# Redesigning a minibinder for a BON domain-containing protein

The target is a BON domain-containing protein from Ancylobacter mangrovi.

Target sequence: MSERMLQERAADALRRDGRIDASRISVAAKGGVVTLSGRVGSYAEKAIAARIVTALPGVRHVEEDLGIACRRPSPSVDHAIALRARVRLLRSPTFPGGIEVTVRNGRVTLKGCVANWHQAALAEAAVEDIRGVTGVDNLLTIGSAPANGPQPRPASRMH

Starting binder: PDPFDMLSDENQNLMAMMALDYLERNPGATYQDFMDLVAQADADELAEEFPEYDKEDIKSLLKQFKQVMKEMENQ

In silico complex, binder last:
Amino acid sequence: MSERMLQERAADALRRDGRIDASRISVAAKGGVVTLSGRVGSYAEKAIAARIVTALPGVRHVEEDLGIACRRPSPSVDHAIALRARVRLLRSPTFPGGIEVTVRNGRVTLKGCVANWHQAALAEAAVEDIRGVTGVDNLLTIGSAPANGPQPRPASRMH
Amino acid sequence: PDPFDMLSDENQNLMAMMALDYLERNPGATYQDFMDLVAQADADELAEEFPEYDKEDIKSLLKQFKQVMKEMENQ
């Protein structure tokens, strides 16, 4: 396998892998030794890039000269709000794991099922003061989930 | 109080992404299980669990998290 062909295969393998941003990685190949230089976004991307190239046919050794750009994932404003909302809901053991959170233009929509109206109000309160929230559409419904101990519940046969 | 709320915005985003990834990969795990993992792990252990994230970002997150935990344990 020619050195140019190995170089092109390594570059293509890196570019196709969705776990890494290969746009700032340079690849050189000589004598079955592949040299990776440039920058990646994280330590994990550095390790993944080396493993991808090491697994290619014709690679005898990988020399790694990659720096880390210290690039963090930068979620959109709406995605960051959604992340924080989901964590705030997960923090309480009283919320079932079926609350769906979507965010558009800072407006949070809550869908799913909770045990009672108090829980629905608590879920809305948990997300409404997150930075960037412009409003909350509370579409939660009340279901027959276990409650926090015995409580009177409105029902057609009771109360 | 939840130490999560005391983190910087950037560390809240990172920790939230890690929490959601952990719970997705570990059915039956709880938020508290994730918080316990973070409270007990060092940076190398946490980076092994979350290889998709930058170890230096994880170090920075863990440093802030542990400091917040100490402040909350005061009394």

All structures and binding outcomes here are computed predictions, not measurements.

## Round 1: Phe4Thr/Asn11Ile/Tyr31Ile

Phe4Thr/Asn11Ile/Tyr31Ile is predicted to weaken binding sharply, so the starting design remains the baseline. In that design, the binder's loop residue Phe4 rests on target Val87, while Tyr31 in helix 2 covers Val87, Leu90 and Arg91. Binder Asn11 has no stable contact. The variant cannot be placed reliably, but losing both aromatic rings over this largely hydrophobic patch is a plausible cause.

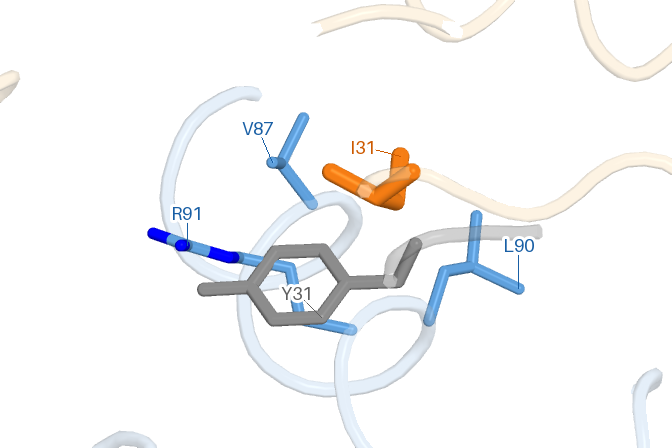
Tyr31Ile beside target Val87, Leu90 and Arg91, with the old side chain gray, the new one orange and target residues blue. Only one of the repeated predictions is pictured each time, with dashes for its possible hydrogen bonds; the discussion ignores those that don't recur across predictions.

## Round 2: Glu52Gln/Asp54Glu

Glu52Gln/Asp54Glu is predicted to strengthen binding and becomes the baseline. Both positions lie in a binder loop. Asp54 only grazed target Ile68, and neither Glu54 nor either version of residue 52 holds a steady contact. The binder shifts on the target, but the contacts do not explain the gain.

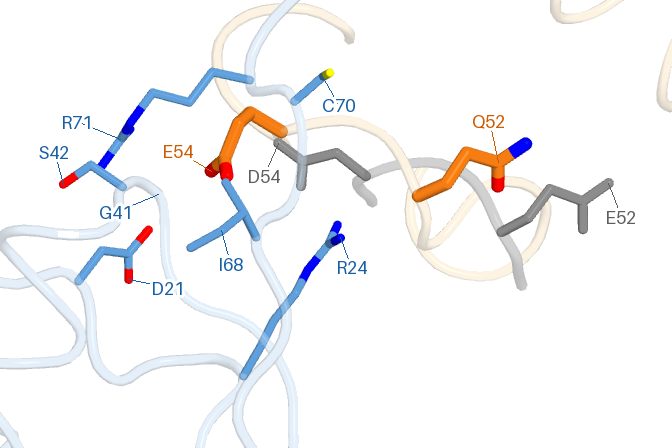
Asp54Glu and Glu52Gln, with target residues including Arg24, Ile68, Cys70 and Arg71.

## Round 3: Asn13Thr/Leu20Phe/Gln52Glu

With Asn13Thr/Leu20Phe/Gln52Glu, predicted binding strengthens again, and this design takes over as the baseline. In binder helix 1, Leu20 lay against only target Arg86, whereas Phe20 spreads across Leu83, Arg86, Val87 and Leu90. A broad ring seems well suited to that greasy helix face. Binder Thr13 keeps its predecessor's hydrogen bond to target Arg84 and moves from Pro75 to Ala80.

The restored Glu52 now meets target Cys70 and makes a backbone-to-backbone hydrogen bond with Arg72. As the pose shifts, Arg72 also gains a salt bridge from binder Asp21 and a hydrogen bond from Tyr53, while binder Asp9 and Gln12 lose hydrogen bonds to target Arg84. No single change can take the credit.

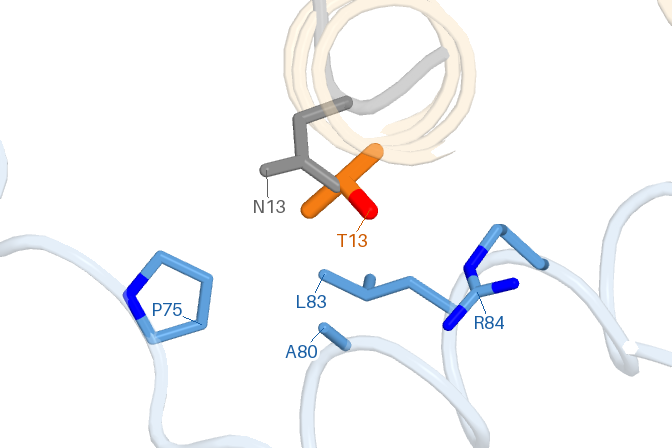
Asn13Thr among target Pro75, Ala80, Leu83 and Arg84.

## Round 4: Gln12Trp/Tyr31Trp/Pro51Phe

Gln12Trp/Tyr31Trp/Pro51Phe is predicted to weaken binding greatly and is dropped. Binder Trp12 extends beyond Gln12's contact with target Arg84 to Leu83 and Val87, but Trp31 lets go of Val87. In the binder's loop, Pro51 skimmed target Arg39 and Cys70, while Phe51 finds Tyr43. The pose moves, costing the salt bridge from binder Asp5 to target Arg88 and Asp9's packing against target Arg84 and Arg131. The added bulk may pull the binder away from these charged partners.

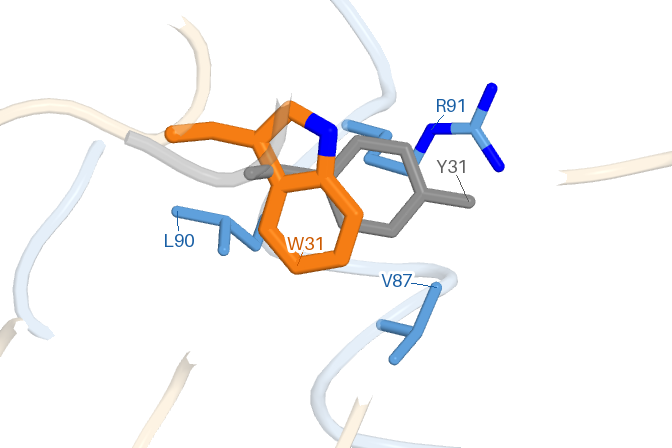
Tyr31Trp next to target Val87, Leu90 and Arg91.

## Round 5: Pro27Gly/Glu54Asp/Glu73Ala

Pro27Gly/Glu54Asp/Glu73Ala leaves predicted binding about the same, and the baseline stands. Binder positions 27 and 73 have no steady contact before or after. Glu54 only brushes target Arg24 and Arg71, and Asp54 still brushes Arg71, so little appears to be at stake.

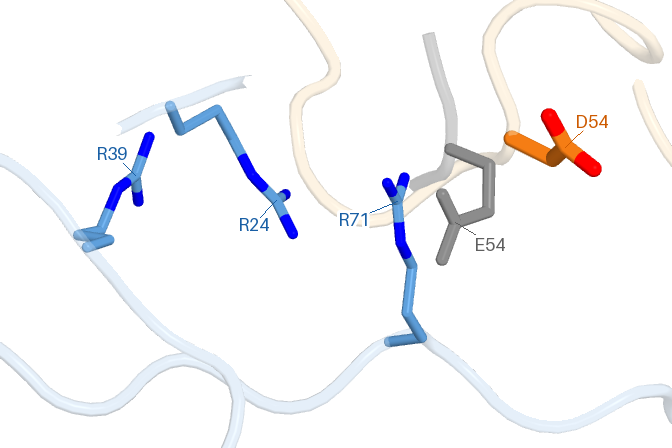
Glu54Asp near target Arg24, Arg39 and Arg71.

## Round 6: Glu54Gln/Lys55Gln

Glu54Gln/Lys55Gln is predicted to make little difference to binding and is not kept. Binder Gln54 settles against target Arg71, Glu52 slips off target Cys70, and position 55 in helix 4 stays out of contact. A negative charge at position 54 appears dispensable here.

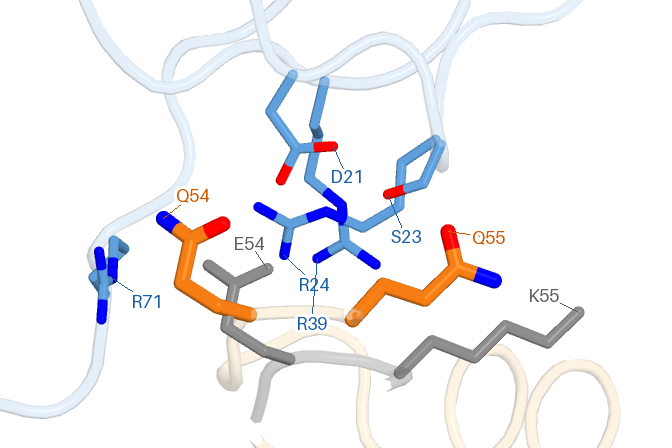
Glu54Gln and Lys55Gln, with target residues including Arg24, Arg39 and Arg71.

## Round 7: Asp2His/Phe4Tyr/Ala19Leu

Asp2His/Phe4Tyr/Ala19Leu is predicted to strengthen binding, giving a new baseline. Binder Ala19 had no stable partner, but Leu19 reaches from helix 1 to target Leu90. Tyr4 keeps a ring on target Val87, and His2 stays against target Arg91 without Asp2's salt bridge. Elsewhere, binder Thr13 picks up target Pro75, while Tyr31 loses Val87 and Glu52 loses Cys70. The new leucine-to-leucine contact could drive the gain by burying more hydrophobic surface, though it is not tested alone.

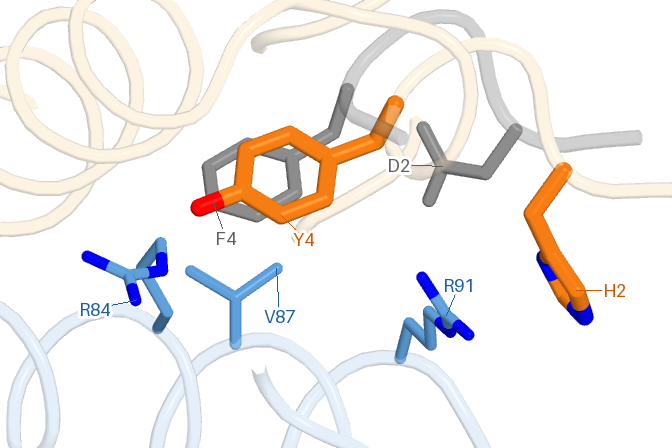
Phe4Tyr and Asp2His beside target Arg84, Val87 and Arg91.

## Round 8: Asp5Glu/Asp9Asn/Pro51Ala

For Asp5Glu/Asp9Asn/Pro51Ala, the prediction is much weaker binding, so the baseline holds. Binder Glu5 preserves Asp5's salt bridges to target Arg88 and Arg91. Neutral Asn9 still touches target Arg131 but lacks Asp9's salt bridge to it and its contact with Arg84. Binder Ala51 gives up Pro51's faint contacts with target Arg39 and Arg71. Removing a charge among arginines is a likely cause, though losing proline may also loosen the loop.

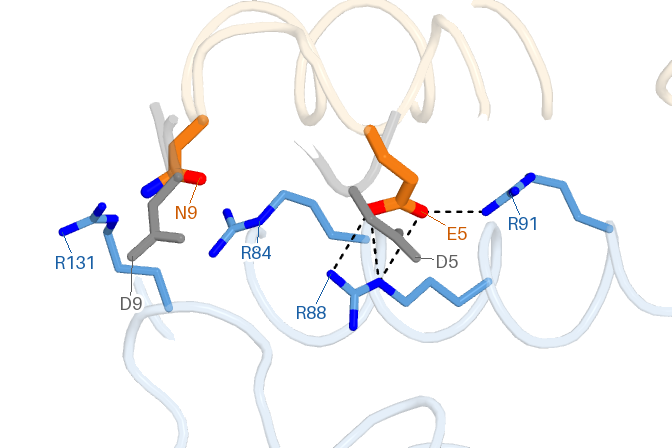
Asp5Glu and Asp9Asn facing target Arg84, Arg88, Arg91 and Arg131.

## Round 9: Tyr4Phe/Met17Ile/Leu19Lys

Tyr4Phe/Met17Ile/Leu19Lys is predicted to weaken binding severely and is discarded. No trustworthy pose emerges. In the baseline, binder Met17 lies against target Pro75 and Leu83, and Leu19 against Leu90. Branched isoleucine may fit less well than flexible methionine, and lysine brings positive charge toward an arginine-rich surface. Binder Phe4 is a less likely culprit, since it sat on target Val87 in earlier baselines.

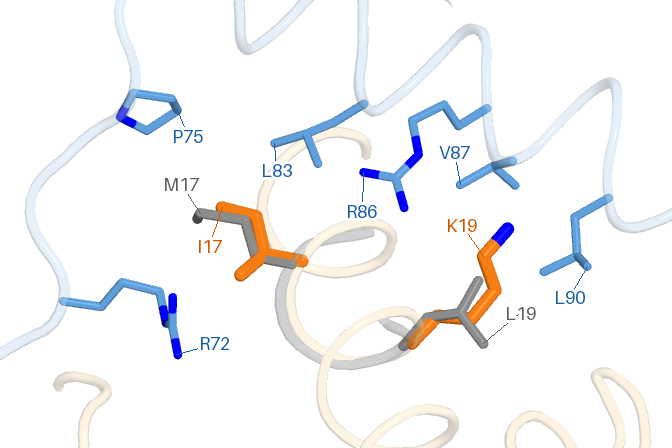
Met17Ile and Leu19Lys laid onto the baseline pose, near target residues including Pro75, Leu83 and Leu90.

## Round 10: Glu49Gln/Glu54Asp

Predicted binding is essentially unchanged by Glu49Gln/Glu54Asp, and the baseline stays. Binder position 49 in helix 3 has no steady contact either way. In this baseline, Glu54 leans on target Arg71 and forms a salt bridge with it, and the shorter Asp54 retains just the bridge.

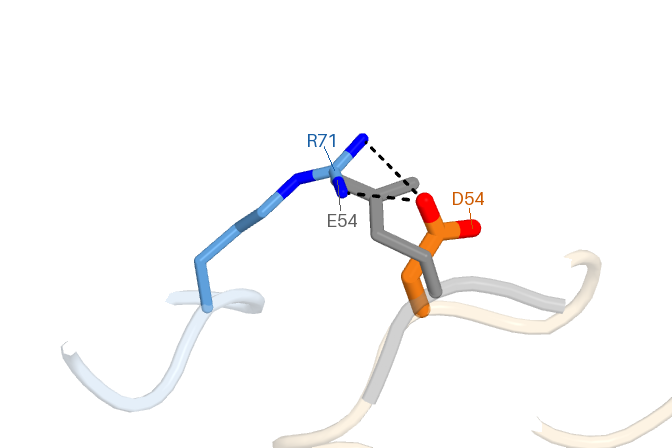
Glu54Asp beside target Arg71.

## Round 11: Ala16Arg/Phe20Met/Asp21Pro

Ala16Arg/Phe20Met/Asp21Pro is predicted to weaken binding drastically and is set aside. The variant has no dependable pose, and each change to binder helix 1 could be responsible. Arginine puts a long, charged side chain where Ala16 sat against target Leu83. Methionine removes Phe20's ring from the hydrophobic patch. Proline cannot keep Asp21's salt bridge to target Arg72 and may kink the helix.

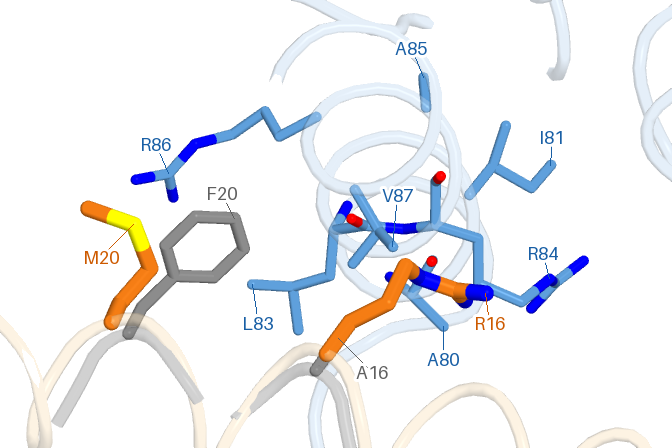
Phe20Met and Ala16Arg laid onto the baseline pose, with target residues including Leu83, Arg84, Arg86 and Val87.

## Round 12: Gln12Asp/Glu54Val

Gln12Asp/Glu54Val is predicted to weaken binding substantially, leaving the baseline in place. Binder Asp12 touches target Arg84 as Gln12 did, without forming a salt bridge. Val54 loses Glu54's hold on target Arg71, while binder Leu19 gains target Val87. Because neutral Gln54 was tolerated earlier, lost charge alone is an unconvincing explanation. Valine may suit the loop poorly, or position 12 may prefer glutamine.

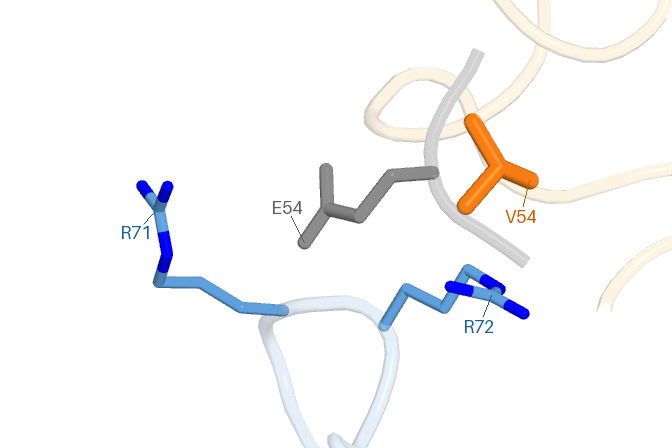
Glu54Val near target Arg71 and Arg72.

## Round 13: Pro1Ser/Ala43Val

Pro1Ser/Ala43Val has no clear effect on predicted binding and is not carried forward. Neither the binder's first residue nor position 43 in helix 3 engages the target steadily, before or after.

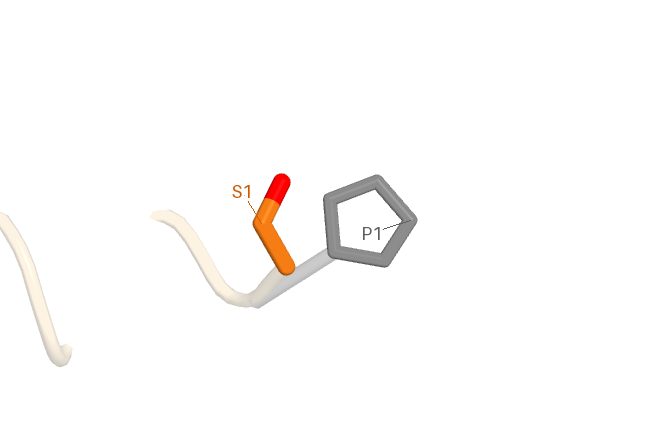
Pro1Ser, with no target residue close enough to draw.

## Round 14: Asp42Thr/Glu54Asp

With Asp42Thr/Glu54Asp, binding is predicted to stay level, so the baseline remains. Binder loop position 42 has no stable contact in either form. This time Asp54 loses target Arg71 altogether, suggesting that the salt bridge contributes little.

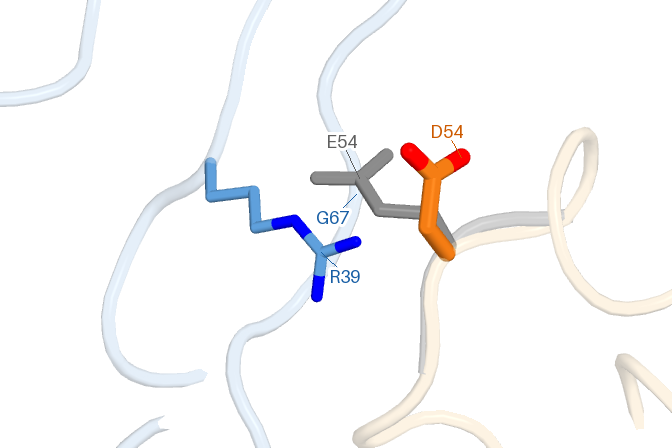
Glu54Asp near target Arg39 and Gly67, with the old binder laid onto the new pose.

## Round 15: Ala16Leu/Tyr53Phe

Ala16Leu/Tyr53Phe is predicted to weaken binding markedly and is not adopted. Binder Phe53 lacks the hydroxyl of Tyr53 and loses both the hydrogen bond and the packing with target Arg72. Leu16 reaches beyond Ala16's partner, target Leu83, to Arg84 and Val87. Although binder Asp9 and Tyr31 regain contacts with target Arg84 and Val87 respectively, Tyr4 loses Val87, Asp5 its bridge to Arg88, and Asp9 its packing against Arg131. Crowding at position 16, the missing hydroxyl, or both could be to blame.

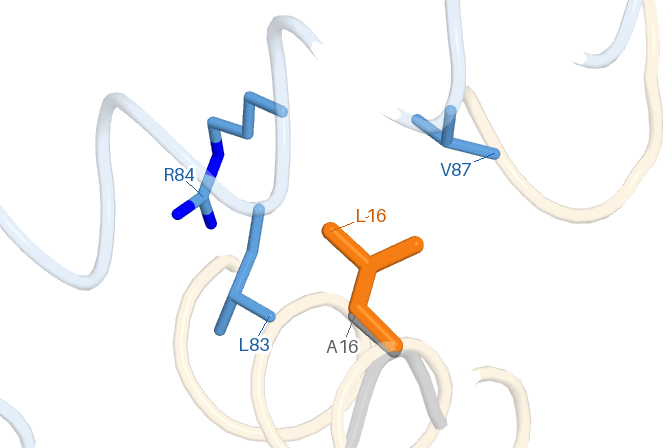
Ala16Leu beside target Leu83, Arg84 and Val87, with the old binder laid onto the new pose.

## Round 16: Glu54Asp/Glu73Ala

Glu54Asp/Glu73Ala is predicted to leave binding much as it was, and the baseline is retained. Binder Asp54 trades the salt bridge with target Arg71 for a glancing contact, and position 73 in helix 4 again has no steady partner.

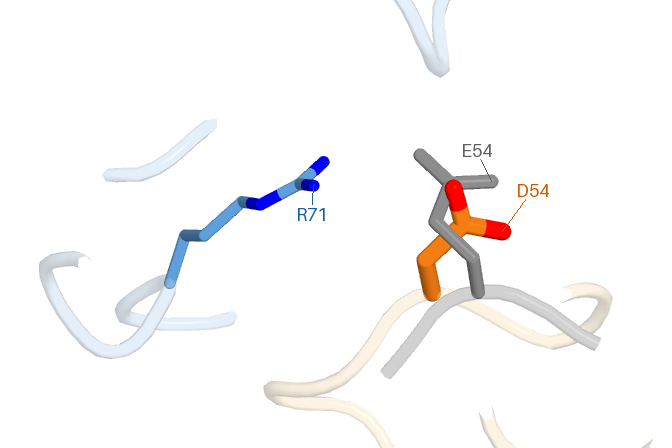
Glu54Asp next to target Arg71.

## The resulting design

The best design comes from round 7 and carries Asp2His/Phe4Tyr/Asn13Thr/Ala19Leu/Leu20Phe/Asp54Glu. It is predicted to bind far more strongly than the start, with a confidently modelled interface.

Final binder: PHPYDMLSDENQTLMAMMLFDYLERNPGATYQDFMDLVAQADADELAEEFPEYEKEDIKSLLKQFKQVMKEMENQ

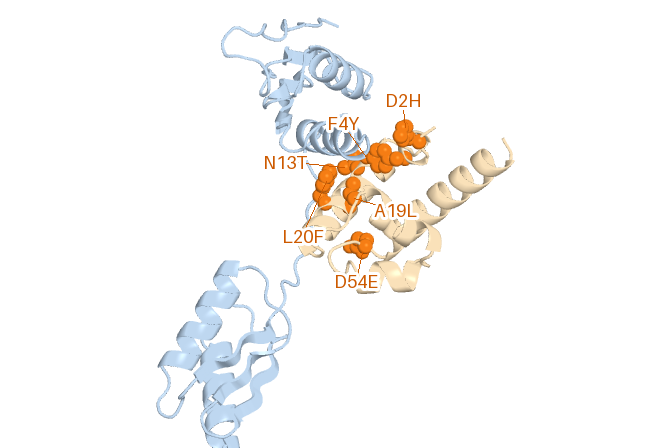
The whole final complex, with the target pale blue, the binder pale orange and side chains that differ from the start as orange spheres.

## What this target wants from a binder

The predictions favor hydrophobic cover for the target's Leu83, Val87 and Leu90. The binder supplies it with Phe20, Leu19, Met17, a small Ala16 and aromatic rings at positions 4 and 31.

They also favor acidic or hydrogen-bonding partners for the surrounding target arginines: binder Asp5 for Arg88 and Arg91, Asp9 for Arg131, Thr13 for Arg84, and Asp21, Tyr53 and the backbone of Glu52 for Arg72. Binder position 54, near target Arg71, accepts Glu, Asp or Gln, and position 2 can do without its acid.

The changes to avoid are bulk at binder positions 12 and 16, positive charge at 16 or 19, proline within helix 1, and loss of Asp9's charge, Tyr53's hydroxyl or the rings over the hydrophobic patch. Each was tried alongside other changes, so these cautions remain inferences from the predictions.